The target is an NYN domain-containing protein from Tumebacillus.

Target sequence: MPRRVIHFQKGRSHEELWNALRDQFQQEYRLVSIDRKGIDSKPQEDAETVVHILEELQWPDAVLIAHGEDCRFARDLAMLAPQRVSALFLVDAPDDVTVQSTRHPFLHVTTADSGRQDPFVLENSALLPEVFHAFCTLRLRG

Starting minibinder sequence: MERHELKAGGETYILEVNDDGSFHFEAKRPNYTLVIEADSNLKLVGRQTEDASEKETEVVLDLFFQAKEIVAELKRRRQ

Structure prediction before any mutation:
């Protein structure tokens, strides 16, 4: 069973990057991108929308990928529907996005130093799919 | 000074924690040196530079997670 992955984006800002995950590891992952453009911003309503999407996919849970401000949405989803989230992969999250309270496996990846807890700094962002694959290999389903 | 063994990429490395909880860890790999650091506030940083090949991504991240577990234990001791 391929690993279930949801990528949150506004518009198509990182779509090409994460399509590379499909191409490089196409037998390993089922990736669904959710466009948050047009989703109104109440966290509970947004979480219910994602849970309904998971139900339509017949997915019990998924690993969440998010960039920038979308990391706040991923953290909020993990808090509101924790059994629907298996892990958090957060790229360039704002400093105030903390995930320790959710108890999910997680990795913060950044291109610069930040105040966020325990960043993994990645100078070559083209390696994000490889770093994501390594994270899943090392921290998920051993 | 507290010593920890980290194993990755077929090698064993030593991480030494200073009395203030800080550390500067180095792992010499064939084509690069990995540096993982924590300050006295236990802020951990790991880096993957362009010099580390994609084949070494798993080794780098494996060492980072082992360091992260050491830092997590140090934080628990302060609570």
């Amino acid at each position: 069973m391929p690993r279930r992955v949801i990528h949150f984006q506004k518009g198509r800002s990182h779509e090409e990057l994460w399509n590379a995950l499909r191409d490089q590891f196409q037998q390993e992952y089922r990736l669904v991108s959710i466009d948050r453009k047009g989703i109104d911003s109440k966290p509970q309503e947004d979480a219910e929308t994602v849970v309904h999407i998971l139900e339509e996919l017949q997915w019990p849970d998924a690993v969440l990928i998010a960039h920038g401000e979308d990391c706040r949405f991923a953290r909020d989803l993990a808090m509101l529907a924790p059994q629907r989230v298996s892990a958090l992969f957060l790229v360039d999250a704002p400093d105030d996005v903390t995930v320790q309270s959710t108890r999910h496996p997680f990795l913060h990846v950044t291109t610069a130093d930040s105040g966020r807890q325990d960043p993994f700094v990645l100078e070559n962002s083209a390696l994000l799919p490889e770093v994501f694959h390594a994270f899943c290999t090392l921290r998920l389903r051993g | 000074m507290e010593r920890h063994e980290l194993k990755a990429g077929g090698e064993t490395y030593i991480l030494e924690v200073n009395d203030d909880g800080s550390f500067h860890f180095e792992a010499k790999r064939p084509n690069y040196t990995l540096v993982i650091e924590a300050d006295s506030n236990l802020k951990l940083v790991g880096r993957q530079t362009e010099d580390a090949s994609e084949k070494e991504t798993e080794v780098v991240l494996d060492l980072f997670f082992q360091a992260k577990e050491i830092v997590a234990e140090l934080k628990r001791r302060r609570q």

All structures and binding outcomes here are predictions drawn from computer models of the complex, not measurements.

## Round 1: position 48

The replacement Q48L gives a better predicted binder. Position 48 lies on the binder's fifth strand, where glutamine rests against target F120 and L122 and makes backbone hydrogen bonds with target V121 and E123. Leucine keeps all of this and also reaches target L127. These side-chain neighbours are hydrophobic, so a nonpolar group probably suits them better than an amide does. The variant becomes the parent sequence.

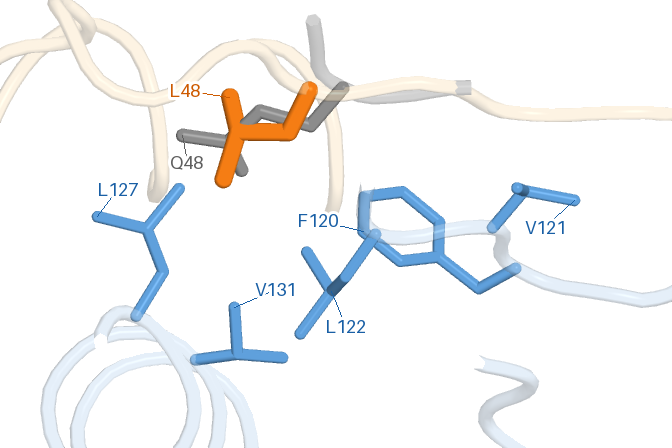
Q48L beside target F120, V121, L122, L127 and V131, with the old side chain in gray, the new one in orange and target residues in blue. The close-ups each come from a single predicted structure, whose polar contacts are dashed; a bond that most other predictions lack is treated as absent in the text.

## Round 2: position 61

L61F is predicted to diminish binding sharply. From the binder's first helix, L61 nestles among target L107, F120, V131, A134 and F135. Phenylalanine loses the contact with F135, and binder F64 loses its contact with target D118. Both leucine and phenylalanine are hydrophobic, so the likely problem is shape: a larger, rigid ring may not settle into the same space. The parent sequence keeps L61.

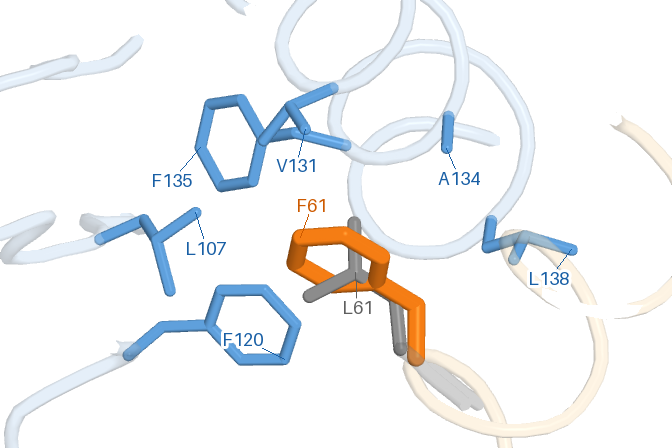
L61F with target L107, F120, V131, A134, F135 and L138.

## Round 3: position 64

With F64S, the design underperforms in silico by a wide margin. F64, on the same binder helix, lies against target L107, D118, P119 and F120. The serine variant cannot be placed reliably on the target, so its contacts are unknown. A small polar side chain would presumably leave this largely nonpolar patch uncovered. F64 stays.

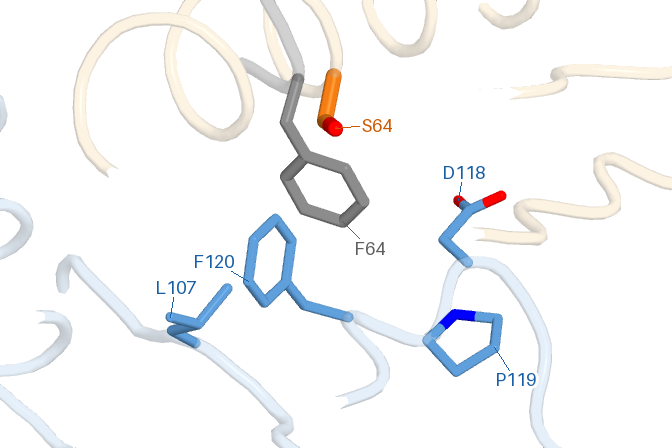
F64S laid onto the parent pose, near target L107, D118, P119 and F120.

## Round 4: positions 48 and 65

L48Q+F65V is a much poorer predicted binder, and no dependable complex emerges. The first replacement restores the starting glutamine in place of the leucine that reaches target L127. The second shortens a helix side chain that touches target L107, F135 and R139. Since the starting design has a defined interface with Q48, valine probably adds to the loss, perhaps through its short reach and modest helix propensity. Neither replacement is kept.

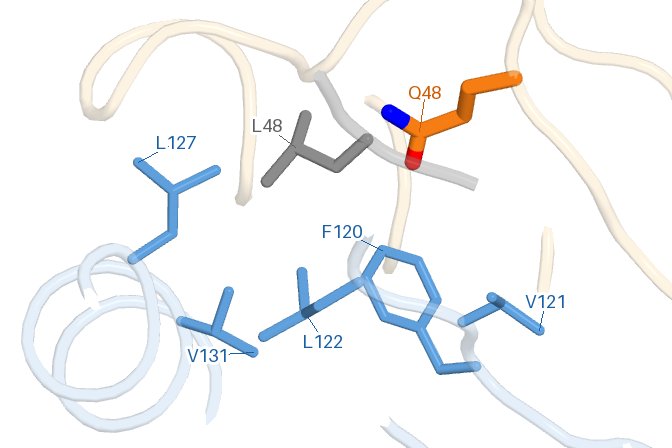
L48Q laid onto the parent pose, near target F120, V121, L122, L127 and V131.

## Round 5: positions 44 and 50

L44R+E50Y is expected to reduce affinity greatly. In the parent sequence, L44 on the fifth strand touches target D118 and hydrogen bonds to it through the backbone, while E50, in a loop, touches target N124. Arginine might seem a natural partner for an aspartate, but the variant finds no trustworthy binding position. Either bulky newcomer could be responsible, and both are dropped.

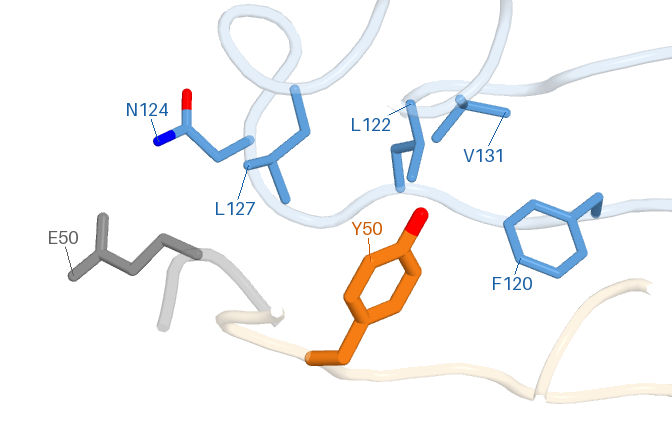
E50Y laid onto the parent pose, near target F120, L122, N124, L127 and V131.

## Round 6: position 48

L48A leaves predicted binding about the same. Alanine only grazes target F120 and V121, giving up leucine's contacts with target L122 and L127. Elsewhere, binder L44 gains a backbone-to-backbone hydrogen bond with target D118, and binder K75 forms a salt bridge with that residue, while binder N41 and K43 lose hydrogen bonds. These shifts may offset one another. The result also suggests that the gain in round 1 owes more to removing a polar group than to adding contact. The parent sequence retains L48.

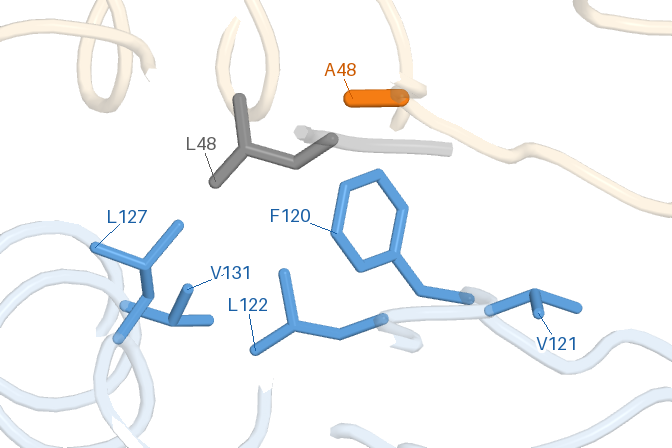
L48A with target F120, V121, L122, L127 and V131.

## Round 7: position 64

F64M underperforms heavily in silico. Methionine still touches target F120 but loses the ring's contacts with target L107, D118 and P119. Binder V45 also leaves target P119, and a new hydrogen bond from binder E54 to target H133 does not make up the difference. Hydrophobicity alone seems insufficient here, with a flexible chain substituting poorly for a broad, flat ring. The replacement is set aside.

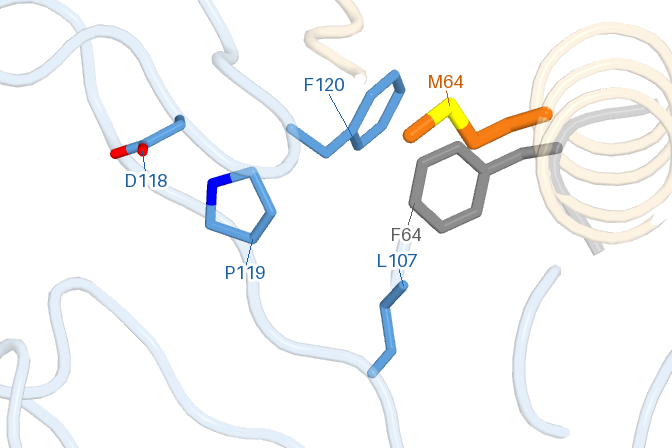
F64M with target L107, D118, P119 and F120.

## Round 8: positions 61 and 64

The pair L61A+F64Y is predicted to diminish binding severely, and the placement of the binder becomes uncertain. Alanine removes most of the side chain that sits among target L107, F120, V131, A134 and F135. Tyrosine keeps the ring at 64 but adds a hydroxyl near a mostly nonpolar surface. A cavity or an unsatisfied hydroxyl could each be costly, and this round cannot separate them. The parent sequence is unchanged.

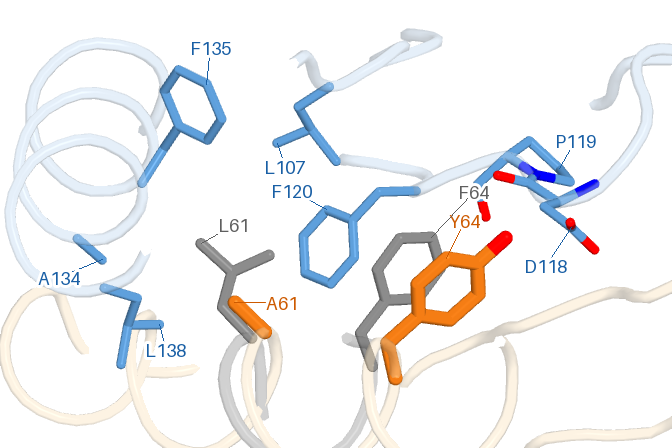
L61A+F64Y laid onto the parent pose, near target L107, D118, P119, F120, A134, F135 and L138.

## Round 9: positions 46 and 49

G46Q+T49F yields a far poorer predicted binder, with no reliable arrangement of the two chains. Binder G46 pairs its backbone with target P119 and V121, whereas T49, further along the strand, only brushes target E123 and L127. Glycine permits a close approach that a glutamine side chain might obstruct, although the large ring at 49 could also be at fault. Neither is carried forward.

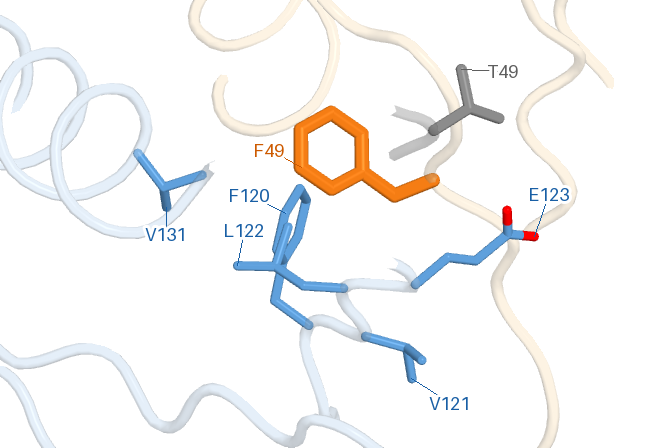
T49F laid onto the parent pose, near target F120, V121, L122, E123 and V131.

## Round 10: positions 57 and 58

For T57Y+E58Y, affinity is expected to be much reduced. These binder helix residues face a target helix, T57 touching V131 and E58 touching L138. Adjacent tyrosines may be too bulky for the space between the helices, but the modelled complex is too uncertain to show a clash or single out either one. Both are discarded.

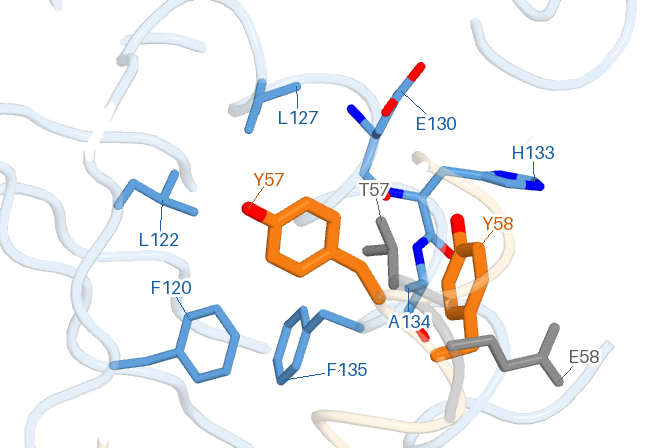
T57Y+E58Y laid onto the parent pose, near target F120, L122, L127, E130, H133, A134 and F135.

## Round 11: positions 46 and 64

G46L+F64I falls far below the parent sequence in silico and gives no credible binding mode. Leucine adds bulk where the binder's backbone pairs with target P119 and V121. Isoleucine puts a shorter, branched group in place of the ring that covers target L107, P119 and F120. Other replacements at 64 are costly on their own, so this round says little about position 46 by itself. G46 and F64 remain.

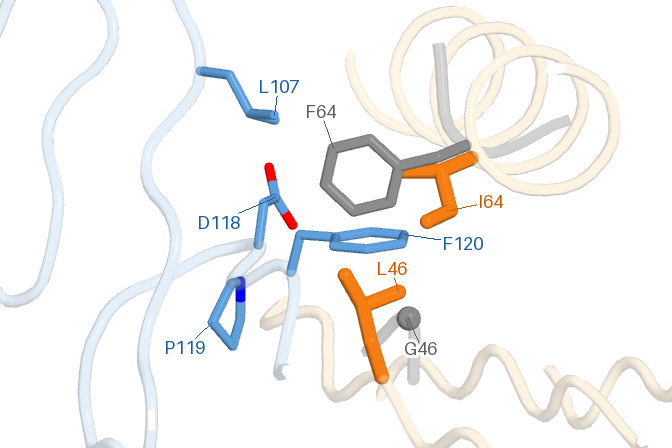
G46L+F64I laid onto the parent pose, near target L107, D118, P119 and F120.

## Round 12: positions 43 and 75

K43I+K75R is predicted to boost binding substantially. On the fifth strand, K43 touches target P119 and hydrogen bonds to the backbone of target S114, but isoleucine has no persistent target contact. On the helix, K75 only skims target Q117, whereas arginine forms a salt bridge with target D118. Binder E54 also comes to rest against target H133 and no longer sits near the like-charged target E130.

Arginine's broad guanidinium group suits a carboxylate, and isoleucine's preference for strands could steady the binder. Both explanations are plausible, but neither replacement is tested alone. The pair enters the parent sequence.

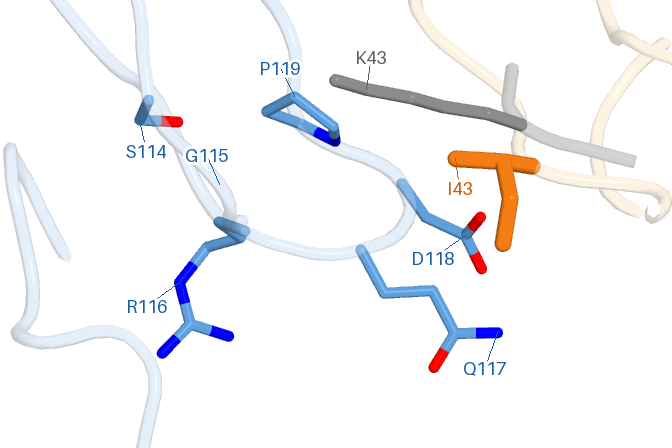
K43I with target S114, G115, R116, Q117, D118 and P119.

## Round 13: position 47

R47K makes little difference to predicted affinity. Arginine on the binder strand lies against target V121 and forms a salt bridge with target D113. Lysine keeps the V121 contact and the positive charge but loses the bridge. That ion pair therefore seems to contribute little, as is common when water competes for charged groups. The parent sequence keeps R47.

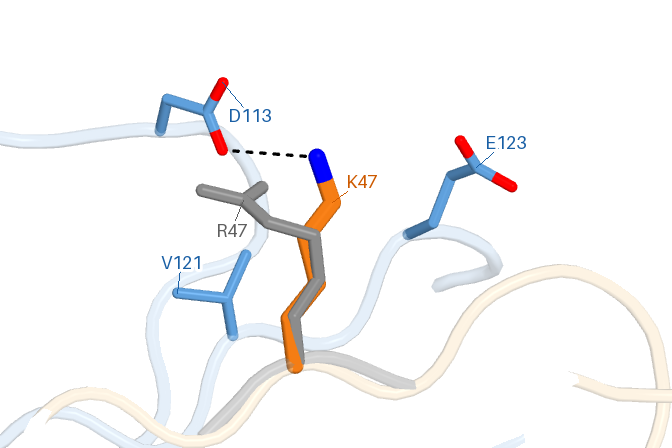
R47K with target D113, V121 and E123.

## Round 14: positions 58 and 60

E58N+V60A performs about as well as the parent sequence in silico. Binder E58 touches target L138 and binder V60 touches target F120. The smaller asparagine makes only glancing contact with target A134, T137 and L138, and alanine just reaches F120. Loosening both at little apparent cost suggests that these helix positions play supporting roles. The pair is not adopted.

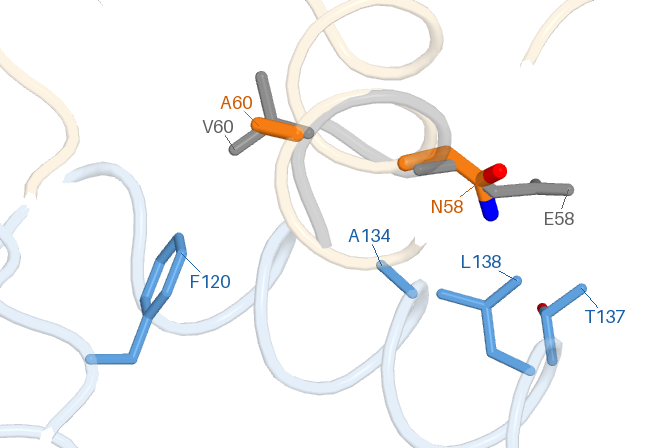
E58N+V60A with target F120, A134, T137 and L138.

## Round 15: positions 45 and 57

Predicted binding holds roughly steady with V45T+T57I. On the binder strand, threonine has a lighter touch on target P119 than valine does. On the helix, isoleucine keeps threonine's contacts with target E130 and V131 and adds target L127. A small loss may cancel a small gain, or neither may matter much. Both replacements preserve branching close to the backbone, which may explain the tolerance. The parent sequence stays as it is.

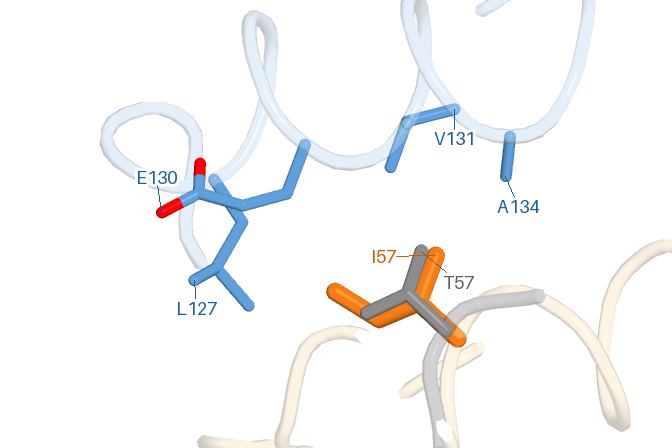
T57I with target L127, E130, V131 and A134.

## Round 16: position 65

F65L is expected to leave affinity essentially unchanged. Leucine gives up the ring's contacts with target L107 and F135, keeps target R139 and picks up target L138. Binder K68 also comes against target F106. An aromatic ring is apparently optional here, and leucine's greater reach and helix propensity may distinguish it from the valine in round 4. F65 is retained.

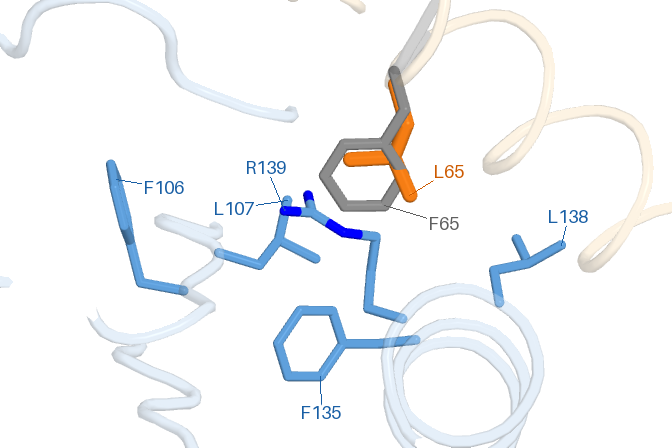
F65L with target F106, L107, F135, L138 and R139.

## Round 17: positions 54 and 64

E54L+F64R is a markedly poorer predicted binder. At helix position 54, leucine keeps target H133 but trades target F25 for E130. Arginine at 64 still touches target L107 and F120, and it hydrogen bonds to the backbone of target D118 and P119 in place of the ring's nonpolar contact with P119. Meanwhile, binder L44, T57 and E58 lose their contacts with target D118, E130 and L138, respectively. The new hydrogen bonds may not repay the cost of bringing a charge into a hydrophobic patch, though E54L could share the blame. Neither is kept.

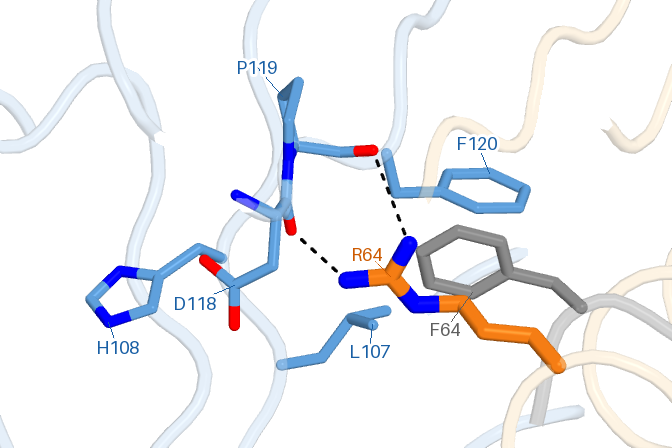
F64R with target L107, H108, D118, P119 and F120.

## Round 18: positions 48 and 64

L48D+F64A is predicted to diminish binding drastically, leaving no well-defined complex. Aspartate brings a negative charge to the place where leucine meets target F120 and L122. Alanine removes the ring that covers target L107, P119 and F120. Either could plausibly undermine the hydrophobic contact around F120, and their effects cannot be told apart. The parent sequence is unaltered.

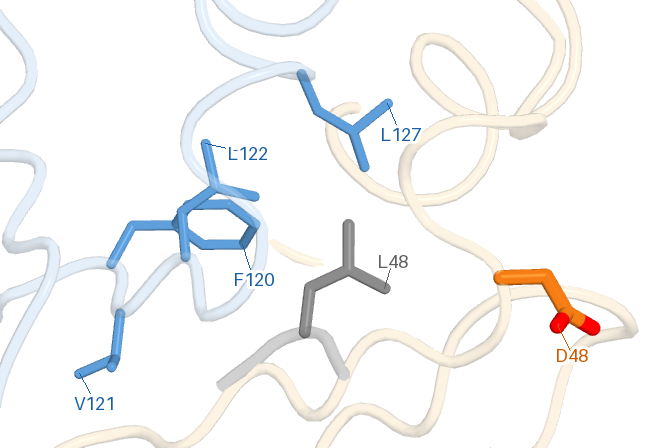
L48D laid onto the parent pose, near target F120, V121, L122 and L127.

## Round 19: position 48

L48K underperforms badly in silico, and the binder has no reliable position on the target. Leucine here lies against target F120 and L122, with its backbone paired to target V121 and E123. Since alanine is tolerated in round 6, lost bulk is an unlikely explanation. More probably, a charged group pays too much to shed water beside these nonpolar residues. L48 stays.

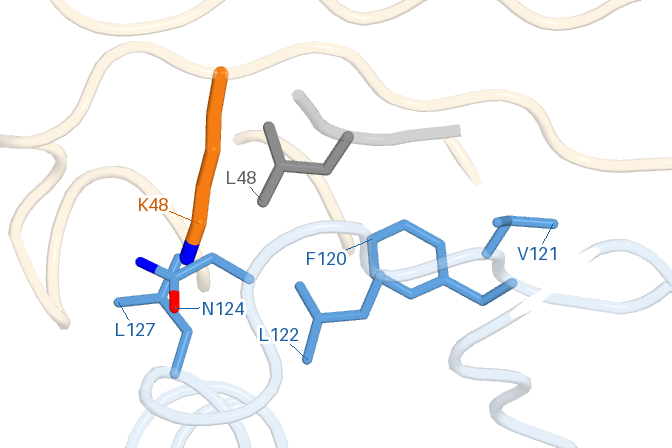
L48K laid onto the parent pose, near target F120, V121, L122, N124 and L127.

## What the target wants from a binder

The best design overall comes from round 12 and carries K43I+Q48L+K75R. It is a far better predicted binder than the starting design, and its interface is modelled with confidence.

Final sequence: MERHELKAGGETYILEVNDDGSFHFEAKRPNYTLVIEADSNLILVGRLTEDASEKETEVVLDLFFQAKEIVAELRRRRQ

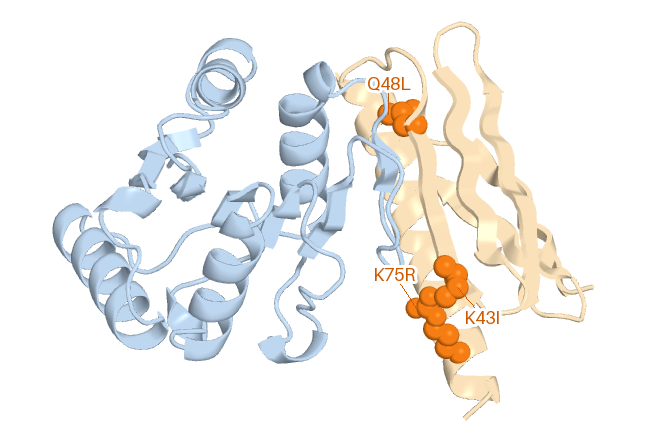
The whole final complex, with the target in pale blue, the binder in pale orange and side chains that differ from the start as orange spheres.

The predictions favor a binder strand that pairs with target residues 118 to 123 through the backbone at positions 44, 46 and 48. Position 48 does best with a nonpolar side chain, either leucine or alanine, beside target F120 and L122. Glycine is the cautious choice at 46, although larger residues there are tried only alongside other replacements.

On the binder helix, the predictions favor leucine at 61, among target L107, F120, A134, F135 and L138, and phenylalanine at 64, against target L107, P119 and F120. Shape seems to matter as much as hydrophobicity at both. Position 65 accepts phenylalanine or leucine. Arginine at 75, paired with target D118, is favored in combination with isoleucine at 43. Positions 45, 47, 57, 58 and 60 tolerate the modest changes tried.

The predictions argue against polar or charged groups at 48, a bulky ring at 61, any of the tested substitutes for F64, and tyrosines at 57 and 58 together. Above all, they favor preserving the close nonpolar fit around target F120.